Fitting a helical minibinder to a cupin surface

How can a small helical protein cover exposed hydrophobic side chains while also satisfying the charges and backbone polar groups around them? That is the problem at this site, where strands and loops meet on a cupin type-2 domain-containing protein from unclassified Candidatus Tectomicrobia. Structures and effects here are all computed, and no experiment confirms them.

Target sequence: MSGEGRPEGGRALAVNLGEMVRFVPGGISSRTVFKDERGQAILFCLAPGEDLLEHTAAHPAAVHILEGSGTFEMEGEVHPAAPGALFHLPARLPHAVRAEPGGKGLVFLLTMFFLPK

Starting binder, 74 residues: SKELMFKILEKFELAGDVDGAYDFLFLLQRVLKIKAKGNLSEEDKKAIAERKEKMREYLEEYAEEYKDEFMGLV

Predicted starting complex, target first:
Amino acid sequence: MSGEGRPEGGRALAVNLGEMVRFVPGGISSRTVFKDERGQAILFCLAPGEDLLEHTAAHPAAVHILEGSGTFEMEGEVHPAAPGALFHLPARLPHAVRAEPGGKGLVFLLTMFFLPK
Amino acid sequence: SKELMFKILEKFELAGDVDGAYDFLFLLQRVLKIKAKGNLSEEDKKAIAERKEKMREYLEEYAEEYKDEFMGLV
Repeated sequence: MSGEGRPEGGRALAVNLGEMVRFVPGGISSRTVFKDERGQAILFCLAPGEDLLEHTAAHPAAVHILEGSGTFEMEGEVHPAAPGALFHLPARLPHAVRAEPGGKGLVFLLTMFFLPK
Repeated sequence: SKELMFKILEKFELAGDVDGAYDFLFLLQRVLKIKAKGNLSEEDKKAIAERKEKMREYLEEYAEEYKDEFMGLV
């Protein structure tokens, strides 16, 4: 029958992000962990030496570094990206991410918060 | 240019296709990386053409007003 009575914001979820990690050799993979009308969480896996070139996102986001090492660049500064690092990005803030060459790659969770419109 | 790319990605995201926005960015990055190596093999040319066609399809869906300008730059 219909989904009347469901809480807004989608369904409850429990996952092990480590079990979702998948590297594409010489490349980048991304996998949506959850998505609803309020936001989306995406797991990114960058192979060693790969980068996301400088870009912006229309919505604010939090980036949690889970595995590996690299750099996160915003506002003209280069920040270490290592497990436990957190970056908050306001909407439309240019940023770039790079996995350390010769390392194990870089794994991070990006949680985007959709602005109301 | 960077400004054009930013505008295009915003169109995807505001249309609710964040996954498509990142796929478009990955396609663009791969095309640029292949072109930067020089001395393109036939495999390289095919890989570029396939990715450009996918990018065109995305632009037709989400950012038609920018399609001709963007495709002329890549």

The binder meets the target mainly through two helices. Helix 1 follows the target loop around His55, and helix 2 crosses the strands bearing Ile42 and Phe44. Each candidate makes one or two replacements in the working design, the best binder so far, and is compared with it.

What happens with K33Q, in helix 2?

Prediction: The candidate ranks worse. Binder Lys33 forms a salt bridge with target Glu50, whereas neutral glutamine only grazes Glu50 and Asp51. Binder Gln29 also slips off target Leu52. This acidic patch probably favors a positive partner, and lysine stays.

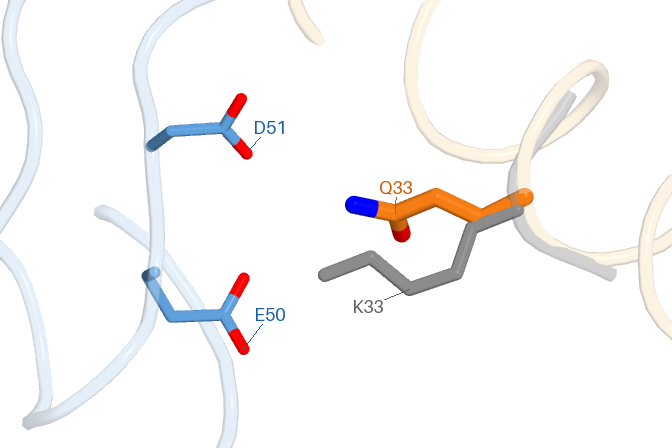
K33Q near target Glu50 and Asp51, with the old side chain gray, the new one orange and target residues blue. Each close-up shows one of several predicted models, with close polar atoms joined by dashes; the discussion ignores those that don't recur across predictions.

How do E13Q in helix 1 and D19P in helix 2 fare together?

Prediction: The pair is predicted to be tolerated, with no clear gain, and is not adopted. Binder Gln13 keeps glutamate's contacts with target Ala57 and Ala58 and adds a hydrogen bond to the Thr56 backbone. Proline gives up binder Asp19's hydrogen bonds to target Thr32 and Gln40. A gain may offset a loss, or both may matter little.

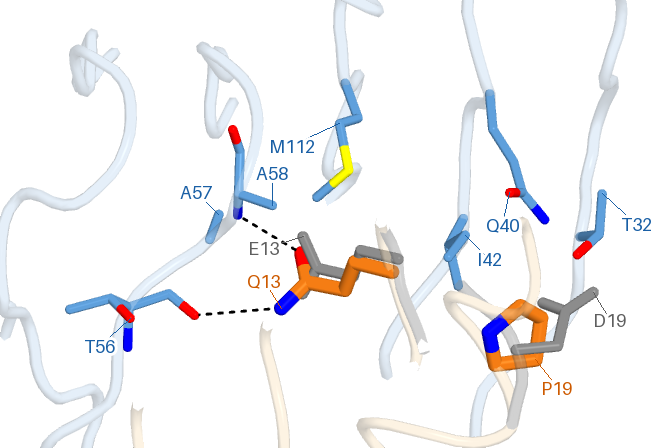
E13Q and D19P with target Thr32, Gln40, Thr56, Ala57 and Ala58.

What about V18S with L25H, both in helix 2?

Prediction: Computed binding falls steeply, and the binder can no longer be placed reliably. In the working design, Val18 rests against target Gln40, Met112 and Phe114, and Leu25 against target Leu52, Leu53 and His55. Polar side chains plausibly suit these largely hydrophobic spots poorly, though either replacement could be responsible.

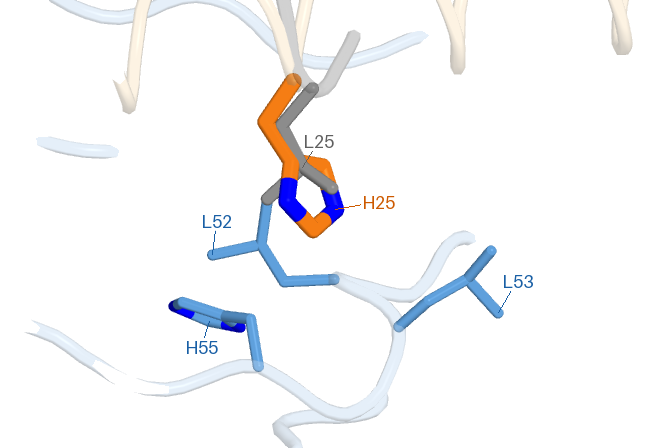
L25H beside target Leu52, Leu53 and His55.

Where does Q29R, in helix 2, leave the design?

Prediction: The predicted effect is negative. Binder Gln29 hydrogen-bonds to the backbone of target Asp51 and Leu53 and lies against Leu52 and Leu53. Arginine gains a salt bridge with target Glu50 and reaches Ile28, but loses the Leu53 hydrogen bond and the Leu52 contact. The added charge apparently does not repay the altered fit.

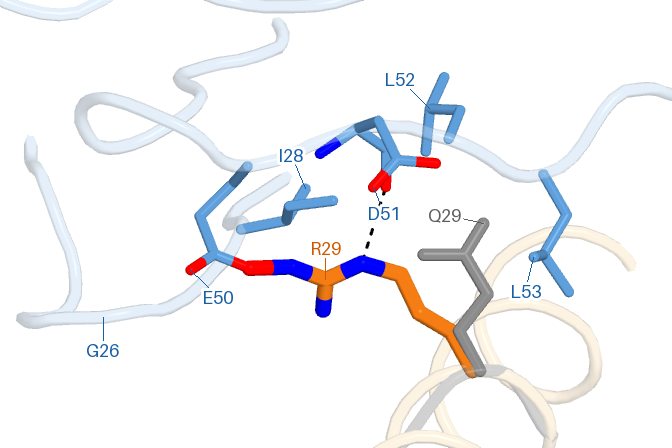
Q29R among target Ile28, Glu50, Asp51, Leu52 and Leu53.

What follows from combining Y22V and L25Y in helix 2?

Prediction: The combination is predicted to be severely damaging, and no dependable binding arrangement emerges. Binder Tyr22 normally covers target Ile42 and Phe44. Valine may be too short to do so, while tyrosine may crowd the space Leu25 fills beside target Leu52, Leu53 and His55. The two effects cannot be separated.

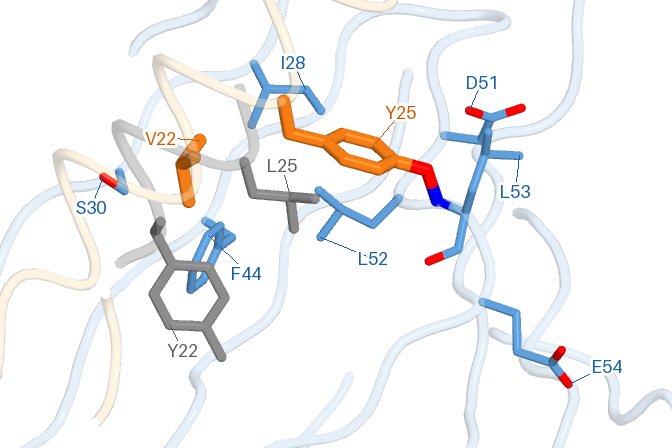
Y22V and L25Y with target Ser30, Phe44, Leu52 and Leu53.

How does the binder respond to E10D with E13Q, both in helix 1?

Prediction: Computed binding goes up, and this candidate becomes the working design. The shorter Asp10 keeps the salt bridge to target Arg92 and now also nestles against that residue. Binder Gln13, whose amide can donate hydrogen bonds, again reaches the target Thr56 backbone, and binder Phe6 gains contact with target Pro94. Helix 1 seems to sit more snugly, but neither replacement is tested alone, so the credit belongs to the pair.

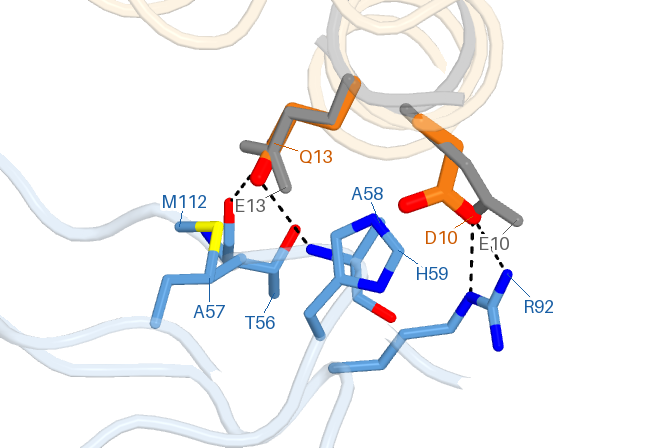
E10D and E13Q with target Thr56, Ala57, Ala58 and Arg92.

What does F26L do in helix 2?

Prediction: The ranking is essentially unchanged, so phenylalanine stays. Binder Phe26 spans target Ile28, Ser30, Phe44 and Leu52, while leucine retains only Ile28. The contacts do not explain why this costs so little, but the ring appears dispensable.

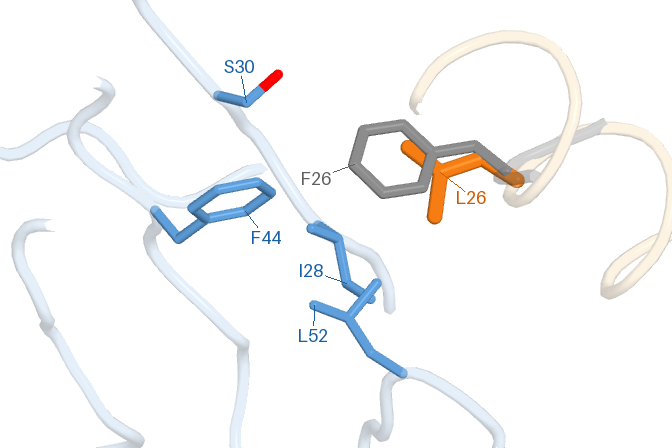
F26L facing target Ile28, Ser30, Phe44 and Leu52.

And F26Y together with Q29W, in the same helix?

Prediction: This candidate ranks far worse. Binder Tyr26 hydrogen-bonds to the backbone of target Ile28 but leaves Ser30, Phe44 and Leu52. Binder Trp29 lies against target Glu50, Asp51 and Leu53 and bonds to Asp51, but lacks glutamine's bonds to the backbone. Binder Tyr22 also loses target Ile42. Since leucine at position 26 sheds the same contacts harmlessly, the likelier problem is added bulk displacing the helix.

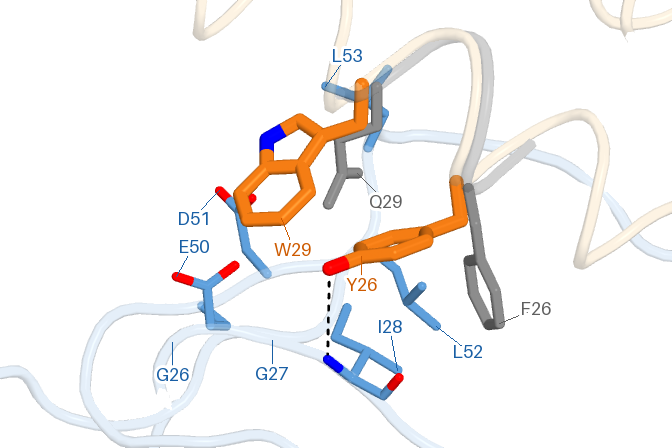
F26Y and Q29W with target Ile28, Glu50, Asp51, Leu52 and Leu53.

What is the effect of M5A in helix 1 with L25F in helix 2?

Prediction: Computed binding goes down. Binder Met5 leans on target Leu53 and His55, and alanine makes no lasting contact. Binder Phe25 keeps leucine's contacts with that same pair and reaches Leu52, yet the salt bridge from binder Lys33 to target Glu50 and the bond from binder Gln13 to target Thr56 disappear. Moving bulk from one helix to the other may shift how both sit.

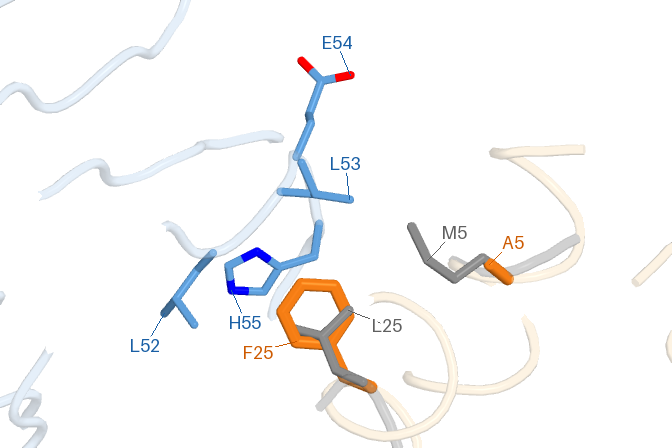
M5A and L25F around target Leu52, Leu53 and His55.

How do F6H and D10Q play out in helix 1?

Prediction: Together they are predicted to be damaging. Binder His6 stays against target His55 and Thr56 but loses Pro94. Binder Gln10 hydrogen-bonds to Thr56 and touches Ala58 and Arg92, but cannot form a salt bridge. Binder Gln13 loosens its hold on the loop too. The lost charge pair and the more polar ring are both plausible causes.

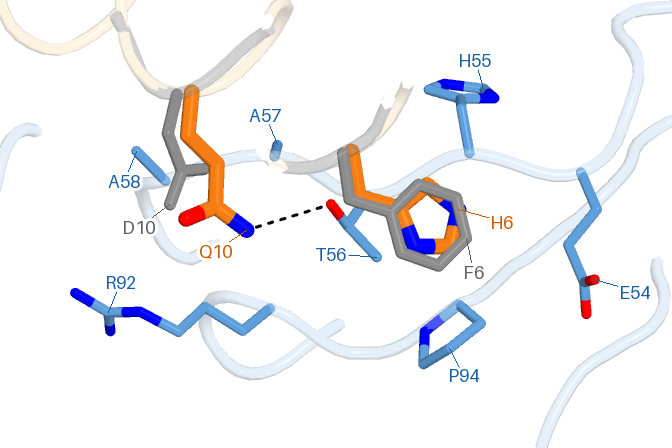
F6H and D10Q with target His55, Thr56, Arg92 and Pro94.

What comes of A21S, in helix 2?

Prediction: The replacement is predicted to be advantageous and joins the working design. Neither alanine nor serine makes steady contact with the target, and the only interface change is that binder Gln13 loses its bond to the target Thr56 backbone. The contacts offer no explanation for the gain, though an indirect effect on the binder's own shape is possible.

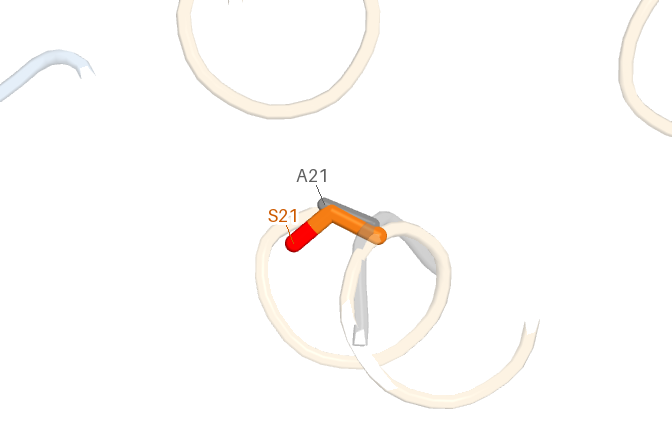
A21S, with no target residue close enough to be drawn.

How does the neighboring replacement Y22M compare?

Prediction: It ranks worse. Binder Tyr22 lies across target Ile42 and Phe44, but methionine reaches only Phe44. A flexible hydrophobic chain seems unable to match a broad ring on this strand surface.

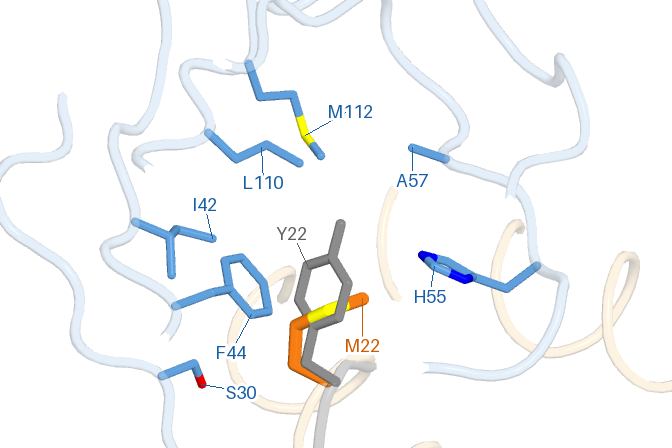
Y22M near target Ile42 and Phe44.

What does L14A change, near the end of helix 1?

Prediction: The predicted effect is negative. Binder Leu14 touches target Ala58, and alanine falls short of it. With no other contact changing, this modest hydrophobic patch probably contributes, although leucine could also support the binder's fold.

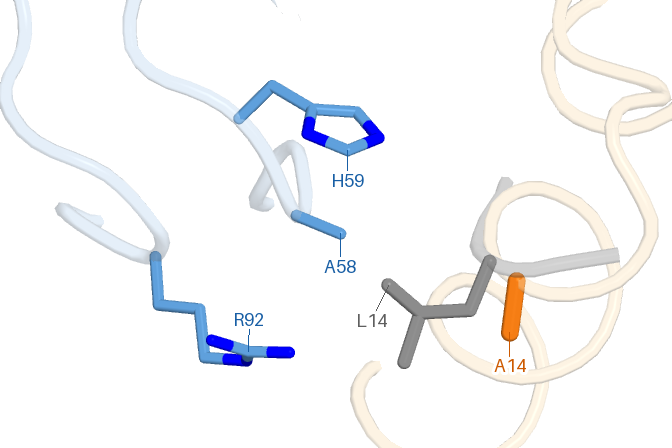
L14A near target Ala58, His59 and Arg92.

What happens when F6W in helix 1 accompanies L32I in helix 2?

Prediction: Computed binding holds level, and neither is kept. Binder Trp6 preserves the contacts with target His55, Thr56 and Pro94 and adds a hydrogen bond to the Glu54 backbone. Binder residue 32 only brushes target Leu53 in either form, while binder Leu25 loses target Leu52. The loop appears to have room for a larger ring.

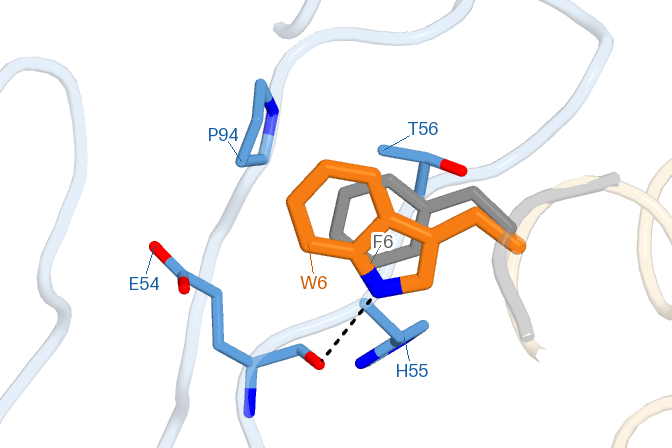
F6W beside target Glu54, His55, Thr56 and Pro94.

How does Q29M fare in helix 2?

Prediction: Methionine is predicted to be tolerated, without earning a place. It gives up glutamine's hydrogen bonds to the target Asp51 and Leu53 backbone but stays against Leu52 and Leu53. Binder Lys33 trades its salt bridge with target Asp51 for a bond to the target Gly26 backbone. Set beside the arginine and tryptophan candidates, this suggests that fit against Leu52 matters more at position 29 than hydrogen bonding.

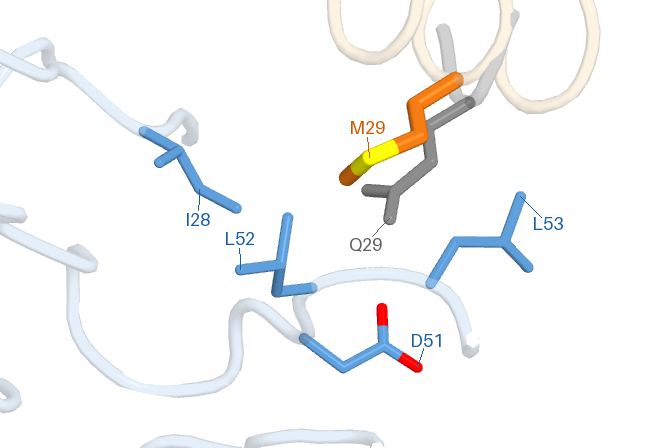
Q29M with target Asp51, Leu52 and Leu53.

What about L9E in helix 1 with K33M in helix 2?

Prediction: The pair ranks worse. Binder Leu9 only skims target His55 and Thr56, whereas glutamate presses against His55 and hydrogen-bonds to Thr56. However, binder Met33 cannot make lysine's salt bridges to target Glu50 and Asp51, and binder Met5 and Leu25 both leave target Leu53. The loss of charge echoes K33Q, though Glu9 may share the blame.

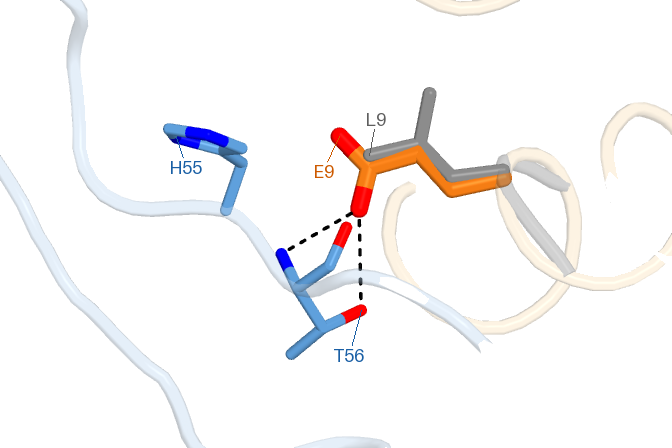
L9E beside target His55 and Thr56.

Where does Y22R, in helix 2, lead?

Prediction: Computed binding drops sharply. Binder Arg22 still touches target Ile42 and Phe44 and adds a hydrogen bond to Ser30. Nearby, binder Asp19 swaps its bonds to target Thr32 and Gln40 for a salt bridge with Lys35, and the binder Gly16 backbone lets go of Lys35. Holding a charge against hydrophobic strands is probably costly, and it seems to disturb the neighboring polar contacts.

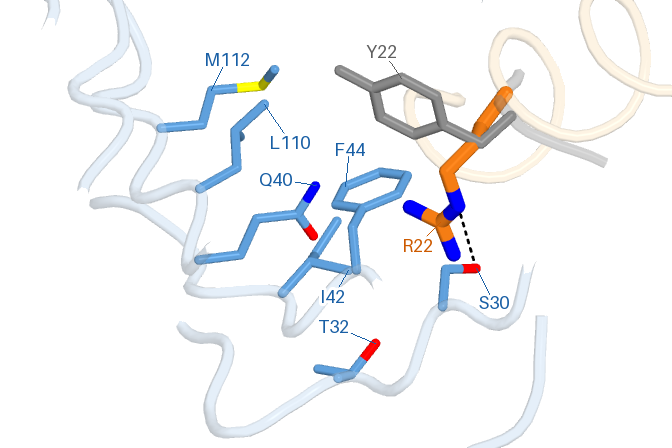
Y22R among target Ser30, Thr32, Gln40, Ile42 and Phe44.

What results from Q13A in helix 1 with F26M in helix 2?

Prediction: The combination is predicted to be damaging. Binder Ala13 loses glutamine's contact with target Ala57 and its bond to the Ala58 backbone, bonding instead to His59 through its own backbone. Binder Met26 retains target Ile28, Phe44 and Leu52, though binder Leu25 loses Leu52. As position 26 accepts leucine, Q13A is the likelier cause, but it is not isolated.

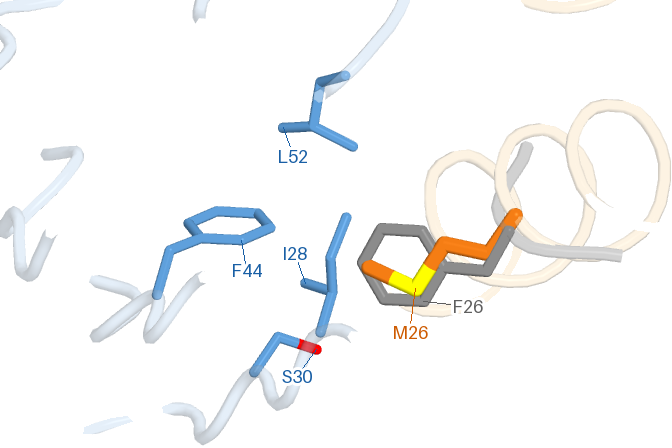
F26M facing target Ile28, Ser30, Phe44 and Leu52.

What does F6Y do in helix 1?

Prediction: It ranks about the same, and phenylalanine remains. Binder Tyr6 keeps the ring contacts with target His55, Thr56 and Pro94 and adds a hydrogen bond to Glu54. As with tryptophan, the extra bond brings no evident gain, perhaps because water already satisfies these groups.

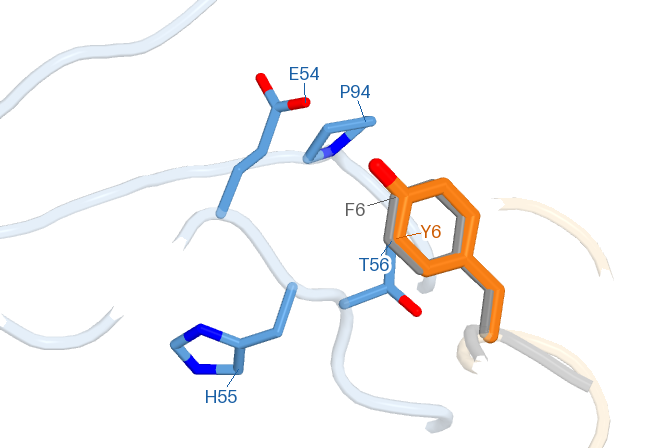
F6Y beside target Glu54, His55, Thr56 and Pro94.

The best design overall carries E10D, E13Q and A21S. It ranks better than the starting binder, and its interface is predicted with confidence.

Final binder: SKELMFKILDKFQLAGDVDGSYDFLFLLQRVLKIKAKGNLSEEDKKAIAERKEKMREYLEEYAEEYKDEFMGLV

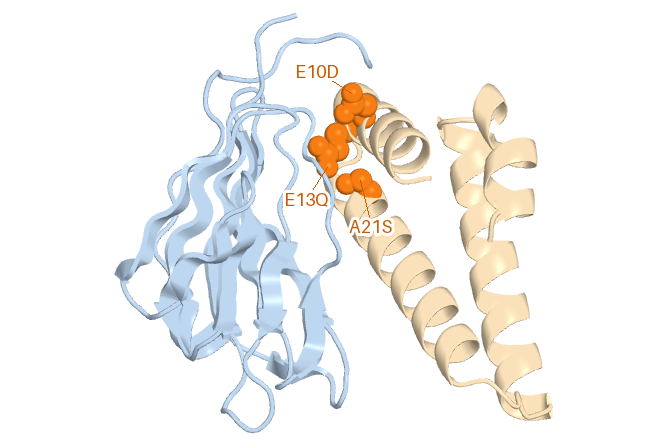
The final complex, with the target pale blue, the binder pale orange and side chains that differ from the start as orange spheres.

What, then, does this target want? On the strands, the predictions favor tyrosine at binder position 22 over target Ile42 and Phe44, ahead of methionine and far ahead of arginine. They support keeping hydrophobic Val18, Leu25 and Met5, although these change only in paired replacements. Binder position 26 accepts phenylalanine or leucine, and position 29 accepts glutamine or methionine against target Leu52 and Leu53.

Along the loop, the predictions favor a large aromatic ring at binder position 6, Leu14 against target Ala58, and the pairing of Asp10 near target Arg92 with Gln13 near the loop backbone. Binder position 33 is best left as lysine, facing target Glu50 and Asp51. Serine is favored at position 21 for reasons the contacts do not reveal.

The predictions argue against putting charged or polar side chains on the hydrophobic patches, enlarging positions 26 and 29 together, neutralizing the salt-bridge partners at 10 and 33, or giving up a close fit for an extra hydrogen bond.